# Binding a DUF3244 domain-containing protein

A helix rich in leucine and methionine offers plenty of greasy surface but few polar groups to fix a partner in place. That is the problem posed by the N-terminal helix of this DUF3244 domain-containing protein from Bacteroidaceae, and the starting design, an 86-residue minibinder, meets it with three helices. Every structure here, like every gain, loss or tie, is computed rather than measured.

Target: MKTKLITLLCVLMSISFCFAQSKDEIEMIKVIKQEGNVVPSSLMEEPRAFLHQPWLSVSLPESKEAVISVQNQLNGRIVYQQAYFHVQGMMIDLSGMPAGTYQLRIEMDGTVYTGTFRL

Starting design: NALAEAMRLLGELMQVPPGPEEYILMIRIYRIMIRELRRMLRQLERGDPNDPENRMMRRIIRAMLRIAREELREARRMLAEALANQ

Predicted starting complex, target first:
């Protein structure tokens, strides 16, 4: 009985250590695509994005058409750009990208969302 | 810190003679473990569902919860038996 308890506790301690290395959610900012108009975001139907290096995860509120791009902010180079159809979630492998600050851009339903993250 | 408390109780458990107190300490440790596992699961369930590490961790935690709950039930049975034999 004590052996099984010790084993479970050791496994839990190991998992807790790995769990403490949690990923970061990228703060997404709504940018109105149409010229000159600023509309406060009052809806919770927004895309979410998470960085768990080297993976970038994007979750859409609903299955929709979306254009996703990643740009290196130092040199302005677009390192990823893909259009998606009828997709609610995707994982983007950013391995091999140099350290630096990047911008994630999600365009869906005529609305642009941007967020910044570091590698 | 819940896991630090569980480790302290484990130290006490290793020094207790056979009897009801042994099972009381085991029950306390399992309850702490279940509480922490549930906390971790809730946190993962609020995170990114597309993250394969999140999915794997949720599966592992659910399996550990199943086992820990089963062991808690067994420890409670053993306590009841030990008390009945006094």
């Amino acid at each position: 009985m004590k052996t099984k308890l010790i084993t479970l506790l050791c496994v839990l301690m190991s998992i807790s250590f790995c769990f403490a290395q949690s990923k970061d959610e990228i703060e997404m900012i709504k940018v109105i695509k149409q010229e000159g108009n600023v509309v406060p975001s009052s809806l919770m139907e927004e895309p979410r994005a998470f960085l768990h290096q080297p993976w970038l995860s994007v979750s859409l509120p609903e299955s929709k058409e979306a254009v996703i791009s990643v740009q290196n902010q130092l040199n302005g180079r677009i390192v990823y750009q893909q259009a998606y159809f009828h997709v609610q979630g995707m994982m983007i492998d950013l391995s091999g990208m140099p350290a630096g600050t990047y911008q994630l851009r999600i365009e869906m339903d005529g609305t642009v969302y941007t967020g910044t993250f570091r590698l | 810190n819940a896991l630090a408390e569980a480790m302290r109780l484990l130290g006490e458990l290793m020094q207790v003679p056979p009897g009801p107190e042994e099972y009381i300490l085991m029950i306390r440790i399992y309850r702490i473990m279940i509480r922490e596992l549930r906390r971790m699961l809730r946190q993962l369930e609020r995170g990114d569902p597309n993250d394969p590490e999140n999915r794997m961790m949720r599966r592992i935690i659910r399996a550990m919860l199943r086992i820990a709950r089963e062991e808690l039930r067994e420890a409670r049975r053993m306590l009841a038996e030990a008390l009945a034999n006094q």

Substitutions are always in the binder. Each mutant is made from and compared with the parent sequence, meaning the best design so far.

## Along the target helix

Does E71D raise, lower or preserve predicted binding to the target?

Prediction: It preserves it. On binder helix 3, the shorter aspartate keeps the salt bridge to target K4, while binder E74 picks up target M1. Either acid seems to serve, and the parent sequence keeps E71.

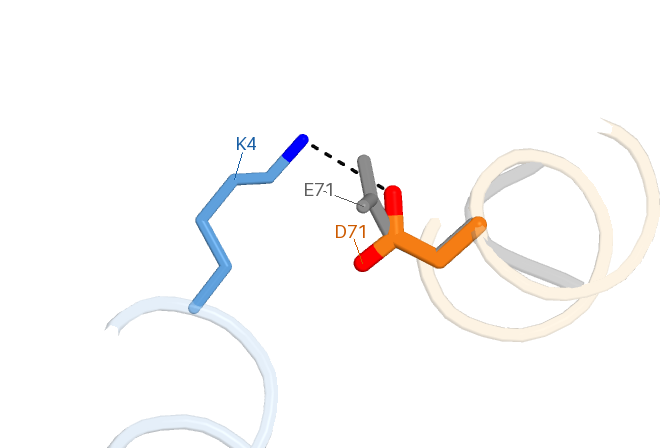
E71D beside target K4, with the old binder laid onto the new pose; in close-ups the old side chain is gray, the new one orange and target residues blue. Dashes in these pictures mark polar contacts in a single prediction; only those that persist from model to model count as bonds in the text.

Following M33Y, how does the mutant compare with the parent sequence?

Prediction: It binds worse. Binder M33, on helix 2, lies against target L8, L9 and L12. A rigid ring may be harder to seat there than a flexible methionine, but the mutant has no reliable pose to show this. It is set aside.

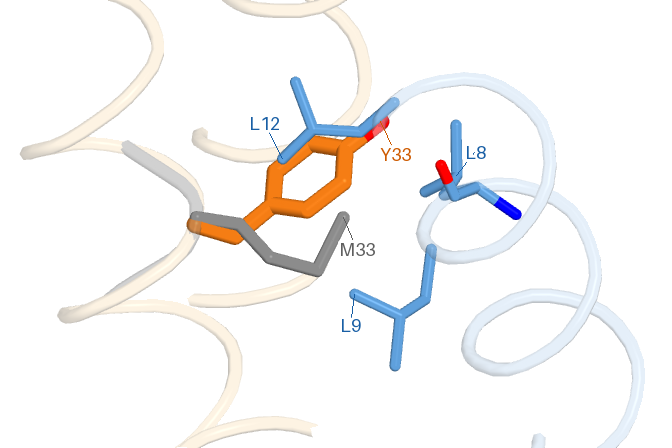
M33Y overlaid on the earlier pose, near target L8, L9 and L12.

Is binding diminished in the Y30R/E53R mutant?

Prediction: Yes, diminished. Binder Y30 covers target L5, whereas E53, on helix 3, has no lasting contact. Arginine may suit the leucine surface poorly, but the placement is uncertain and neither substitution is tested alone. Both are dropped.

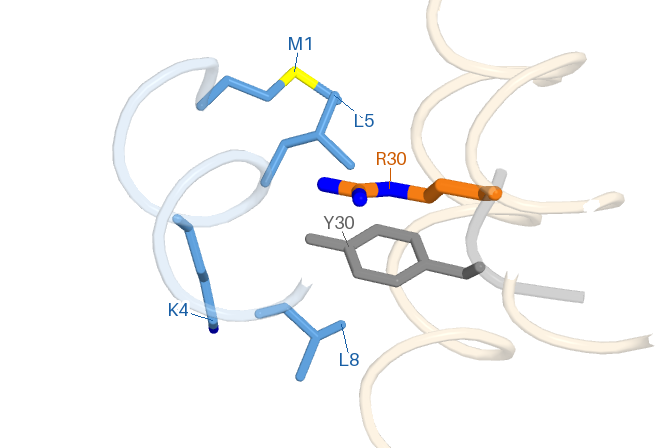
Y30R near target M1, K4, L5 and L8.

Is L10I/M33Q a tighter or a looser binder than the parent sequence?

Prediction: Looser. Binder L10, on helix 1, touches target I6 and L9, and M33 sits among leucines. Branching near the backbone or burying a polar amide could each be costly, though no dependable pose emerges to tell them apart. Neither is kept.

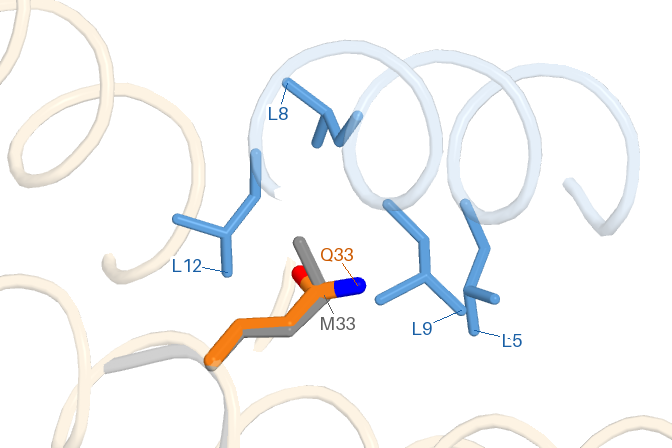
M33Q overlaid on the earlier pose, near target L5, L8, L9 and L12.

Does M7F/Y23L raise, lower or preserve binding?

Prediction: It preserves it. On helix 1, F7 meets target L9 and M13 just as methionine does, and position 23, on helix 2, only grazes target M1 either way. Binder L3 loses target M13. These nonpolar swaps appear tolerated, and the parent sequence stands.

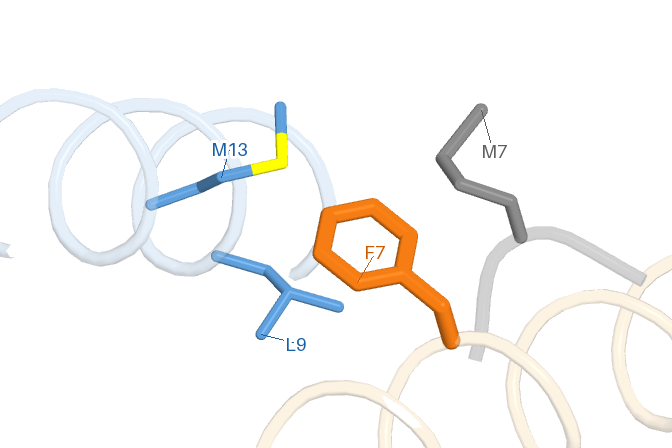
M7F beside target L9 and M13.

## Across the binder's helices

Following M33Y/E53F, how does the mutant compare with the parent sequence?

Prediction: It binds far better. Y33 keeps the contacts with target L8, L9 and L12 and adds a hydrogen bond to the L8 backbone. Where E53 had no steady partner, F53 nestles against H52, W55 and M91 on the target's strands, and its backbone hydrogen-bonds to target S57. In the neighboring binder loop, D48 forms a salt bridge with target R48, and D51 meets target F50. Binder I29 gains target L9, although helix 1 gives up some contact with target L9 and L12.

Since M33Y alone fares worse, E53F appears to make the difference, probably by anchoring the binder on a second surface. Whether Y33 helps in this setting is unresolved. This mutant becomes the parent sequence.

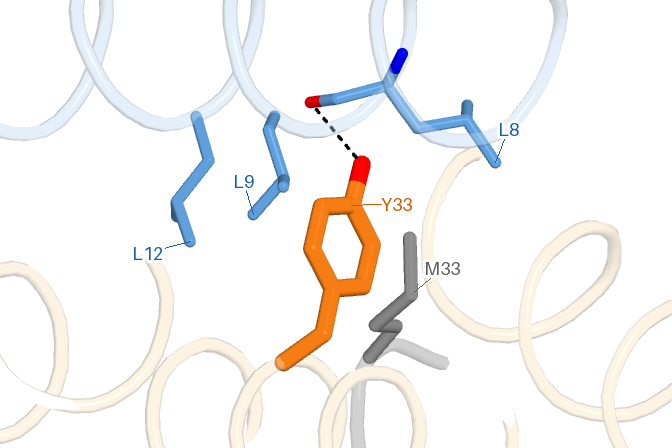
M33Y beside target L8, L9 and L12.

Is binding diminished in the Y23F/F53A mutant?

Prediction: Yes, greatly. Y23, which now rests on target M1, loses only a hydroxyl, while F53 loses the whole ring that meets target H52, W55 and M91. The missing ring is the likelier cause, but the substitutions come together and the pose is unreliable. Both are discarded.

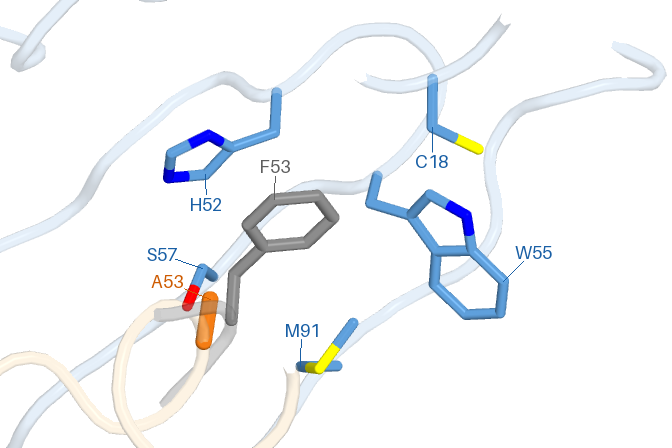
F53A overlaid on the earlier pose, near target H52, W55, S57 and M91.

Is L10M/I61L a tighter or a looser binder than the parent sequence?

Prediction: Neither; the two are about level. M10 adds target L5 to I6 and L9, and L61, on helix 3, adds target I15 to F19. Binder L3 regains target L12, while M57 loses target I15. Rearranging greasy contacts seems to buy little, and the parent sequence is unchanged.

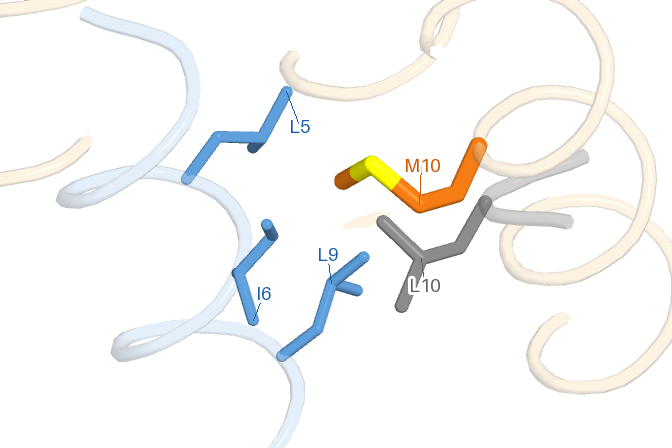
L10M beside target L5, I6 and L9.

Does F53Q/E74Q raise, lower or preserve binding?

Prediction: It lowers it sharply, leaving no trustworthy pose. Binder E74, on helix 3, only brushes target M1, so suspicion falls on position 53. Glutamine has length but lacks the broad nonpolar face that phenylalanine offers target W55 and M91. Neither substitution is carried forward.

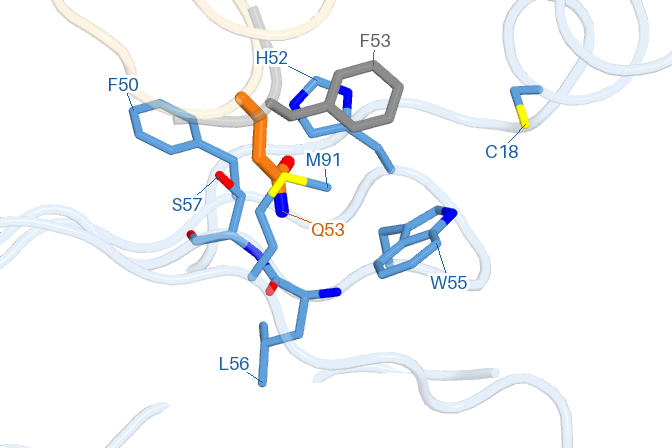
F53Q overlaid on the earlier pose, near target H52, W55, S57 and M91.

Following L44Y, how does the mutant compare with the parent sequence?

Prediction: It binds comparably. Tyrosine, like leucine, lies against target F19 from helix 2, but binder M57 and I61 lose touch with that residue. The larger ring may simply trade one contact for others. L44 stays.

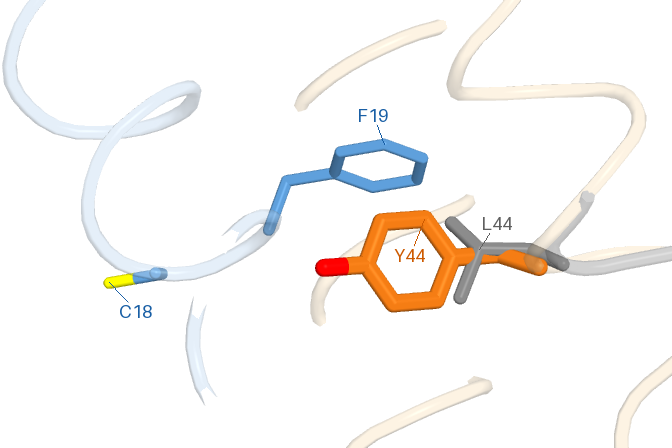
L44Y beside target C18 and F19.

Is binding diminished in the M26L/M57N mutant?

Prediction: Yes, severely. On helix 2, L26 keeps the contact with target M1. On helix 3, however, the short, polar N57 no longer holds target I15 and F19. Binder I29, L37 and F53 also lose target L9, L12 and W55, respectively. This points toward M57N without isolating it, and both substitutions are dropped.

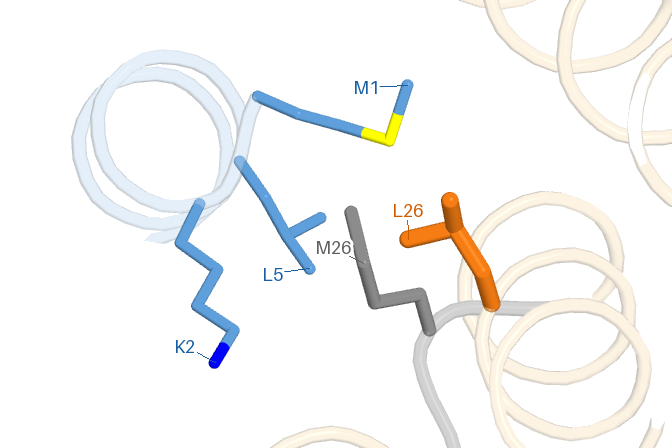
M26L near target M1, K2 and L5.

Is M40L/Q43E a tighter or a looser binder than the parent sequence?

Prediction: Tighter. Both positions lie on helix 2. L40 keeps target F19 but gives up I15 and S16, while binder I61 picks up target I15. E43 still touches target F19 and adds a salt bridge to target K23. The new charge pair is a plausible reason, though the credit cannot be divided. Both substitutions enter the parent sequence.

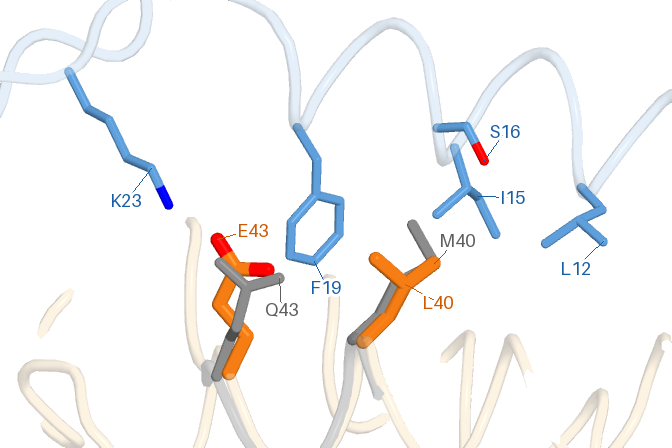
M40L and Q43E near target I15, S16, F19 and K23.

## The binder loop and the helix contacts

Does D51L raise, lower or preserve binding?

Prediction: It lowers it greatly. Binder D51, in the loop before helix 3, touches target F50 and H52 and hydrogen-bonds to target H52 and S57. Leucine's side chain cannot make such bonds, which probably explains the loss, though the mutant cannot be placed with confidence. D51 stays.

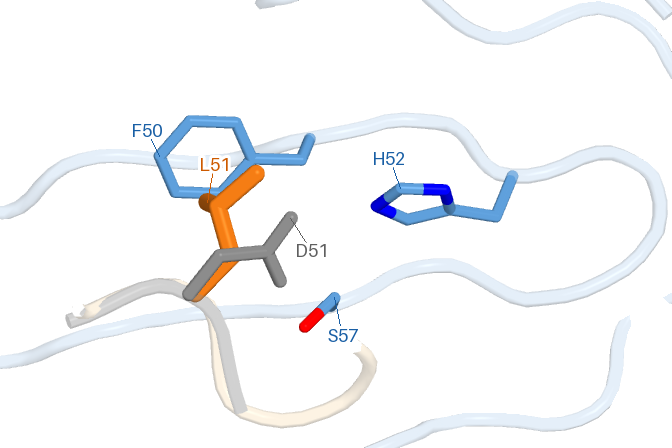
D51L overlaid on the earlier pose, near target F50, H52 and S57.

Following I29L, how does the mutant compare with the parent sequence?

Prediction: It binds worse. Isoleucine on helix 2 spans target L5 and L9, whereas leucine reaches only L5. Binder M64 also loses target L12, and a new backbone hydrogen bond from binder L13 to target K2 apparently fails to compensate. The two side chains are isomers, so shape seems to matter here. I29 stays.

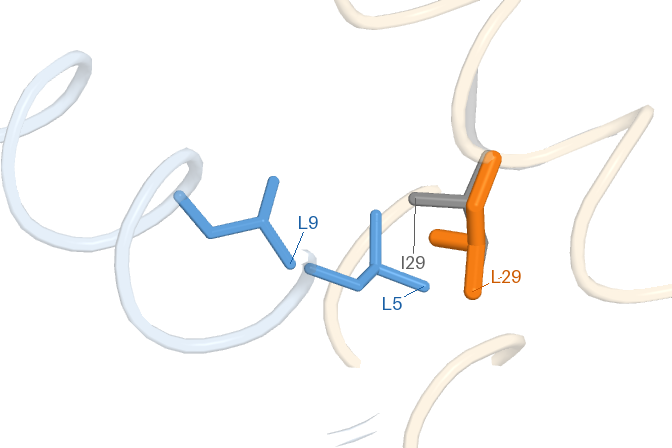
I29L beside target L5 and L9.

Is binding diminished in the E22Q/E71N mutant?

Prediction: Yes, and by a lot. Binder E22, on helix 2, pairs with target K2, and E71 pairs with target K4. Neutral amides can form neither salt bridge, and no convincing pose remains. Since E71D is tolerated, lost charge is a likelier cause than lost length, but the share of each bridge is unknown. Both acids stay.

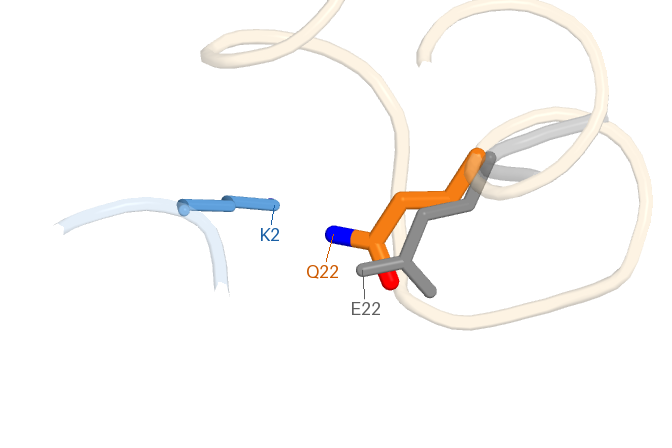
E22Q overlaid on the earlier pose, near target K2.

Is D48E a tighter or a looser binder than the parent sequence?

Prediction: Tighter. In the binder loop, glutamate keeps the salt bridge to target R48 and the contact with target F50, and now also lies against R48. Its extra methylene probably allows a closer fit. Far away, binder M78 gains target M1. D48E is kept.

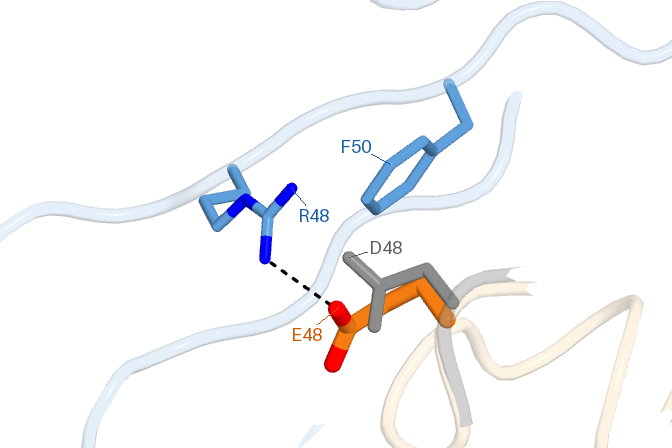
D48E beside target R48 and F50.

## The whole interface

The best design overall carries M33Y/M40L/Q43E/D48E/E53F. It is predicted to bind far better than the starting design, with a confidently modelled interface.

Final design: NALAEAMRLLGELMQVPPGPEEYILMIRIYRIYIRELRRLLRELERGEPNDPFNRMMRRIIRAMLRIAREELREARRMLAEALANQ

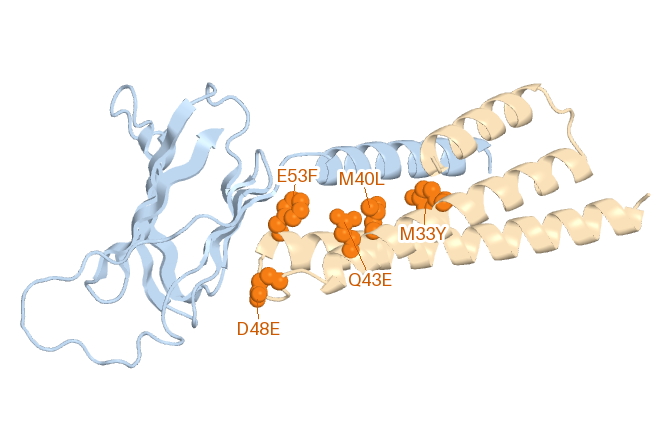
The final complex, with the target pale blue, the binder pale orange and side chains that differ from the start as orange spheres.

The predictions favor a binder that holds both the target's helix and its strands. On the strands, they favor an aromatic ring at binder position 53 against target H52, W55 and M91, a hydrogen-bonding aspartate at 51, and glutamate at 48 beside target R48.

Along the helix, they favor nonpolar packing, with isoleucine at binder position 29 across target L5 and L9, and M57 on target I15 and F19. Binder Y33 fits among the target's leucines, but only in the company of F53. Around this greasy core, acids at binder positions 22, 71 and 43 pair with target K2, K4 and K23.

The nonpolar swaps L44Y, M7F/Y23L and L10M/I61L make little predicted difference. The changes to avoid are leucine at 29 or 51 and neutralizing 22 and 71 together. On the evidence of paired substitutions, small or polar side chains at 53, and polar ones in place of Y30, Y33 or M57, are also best avoided.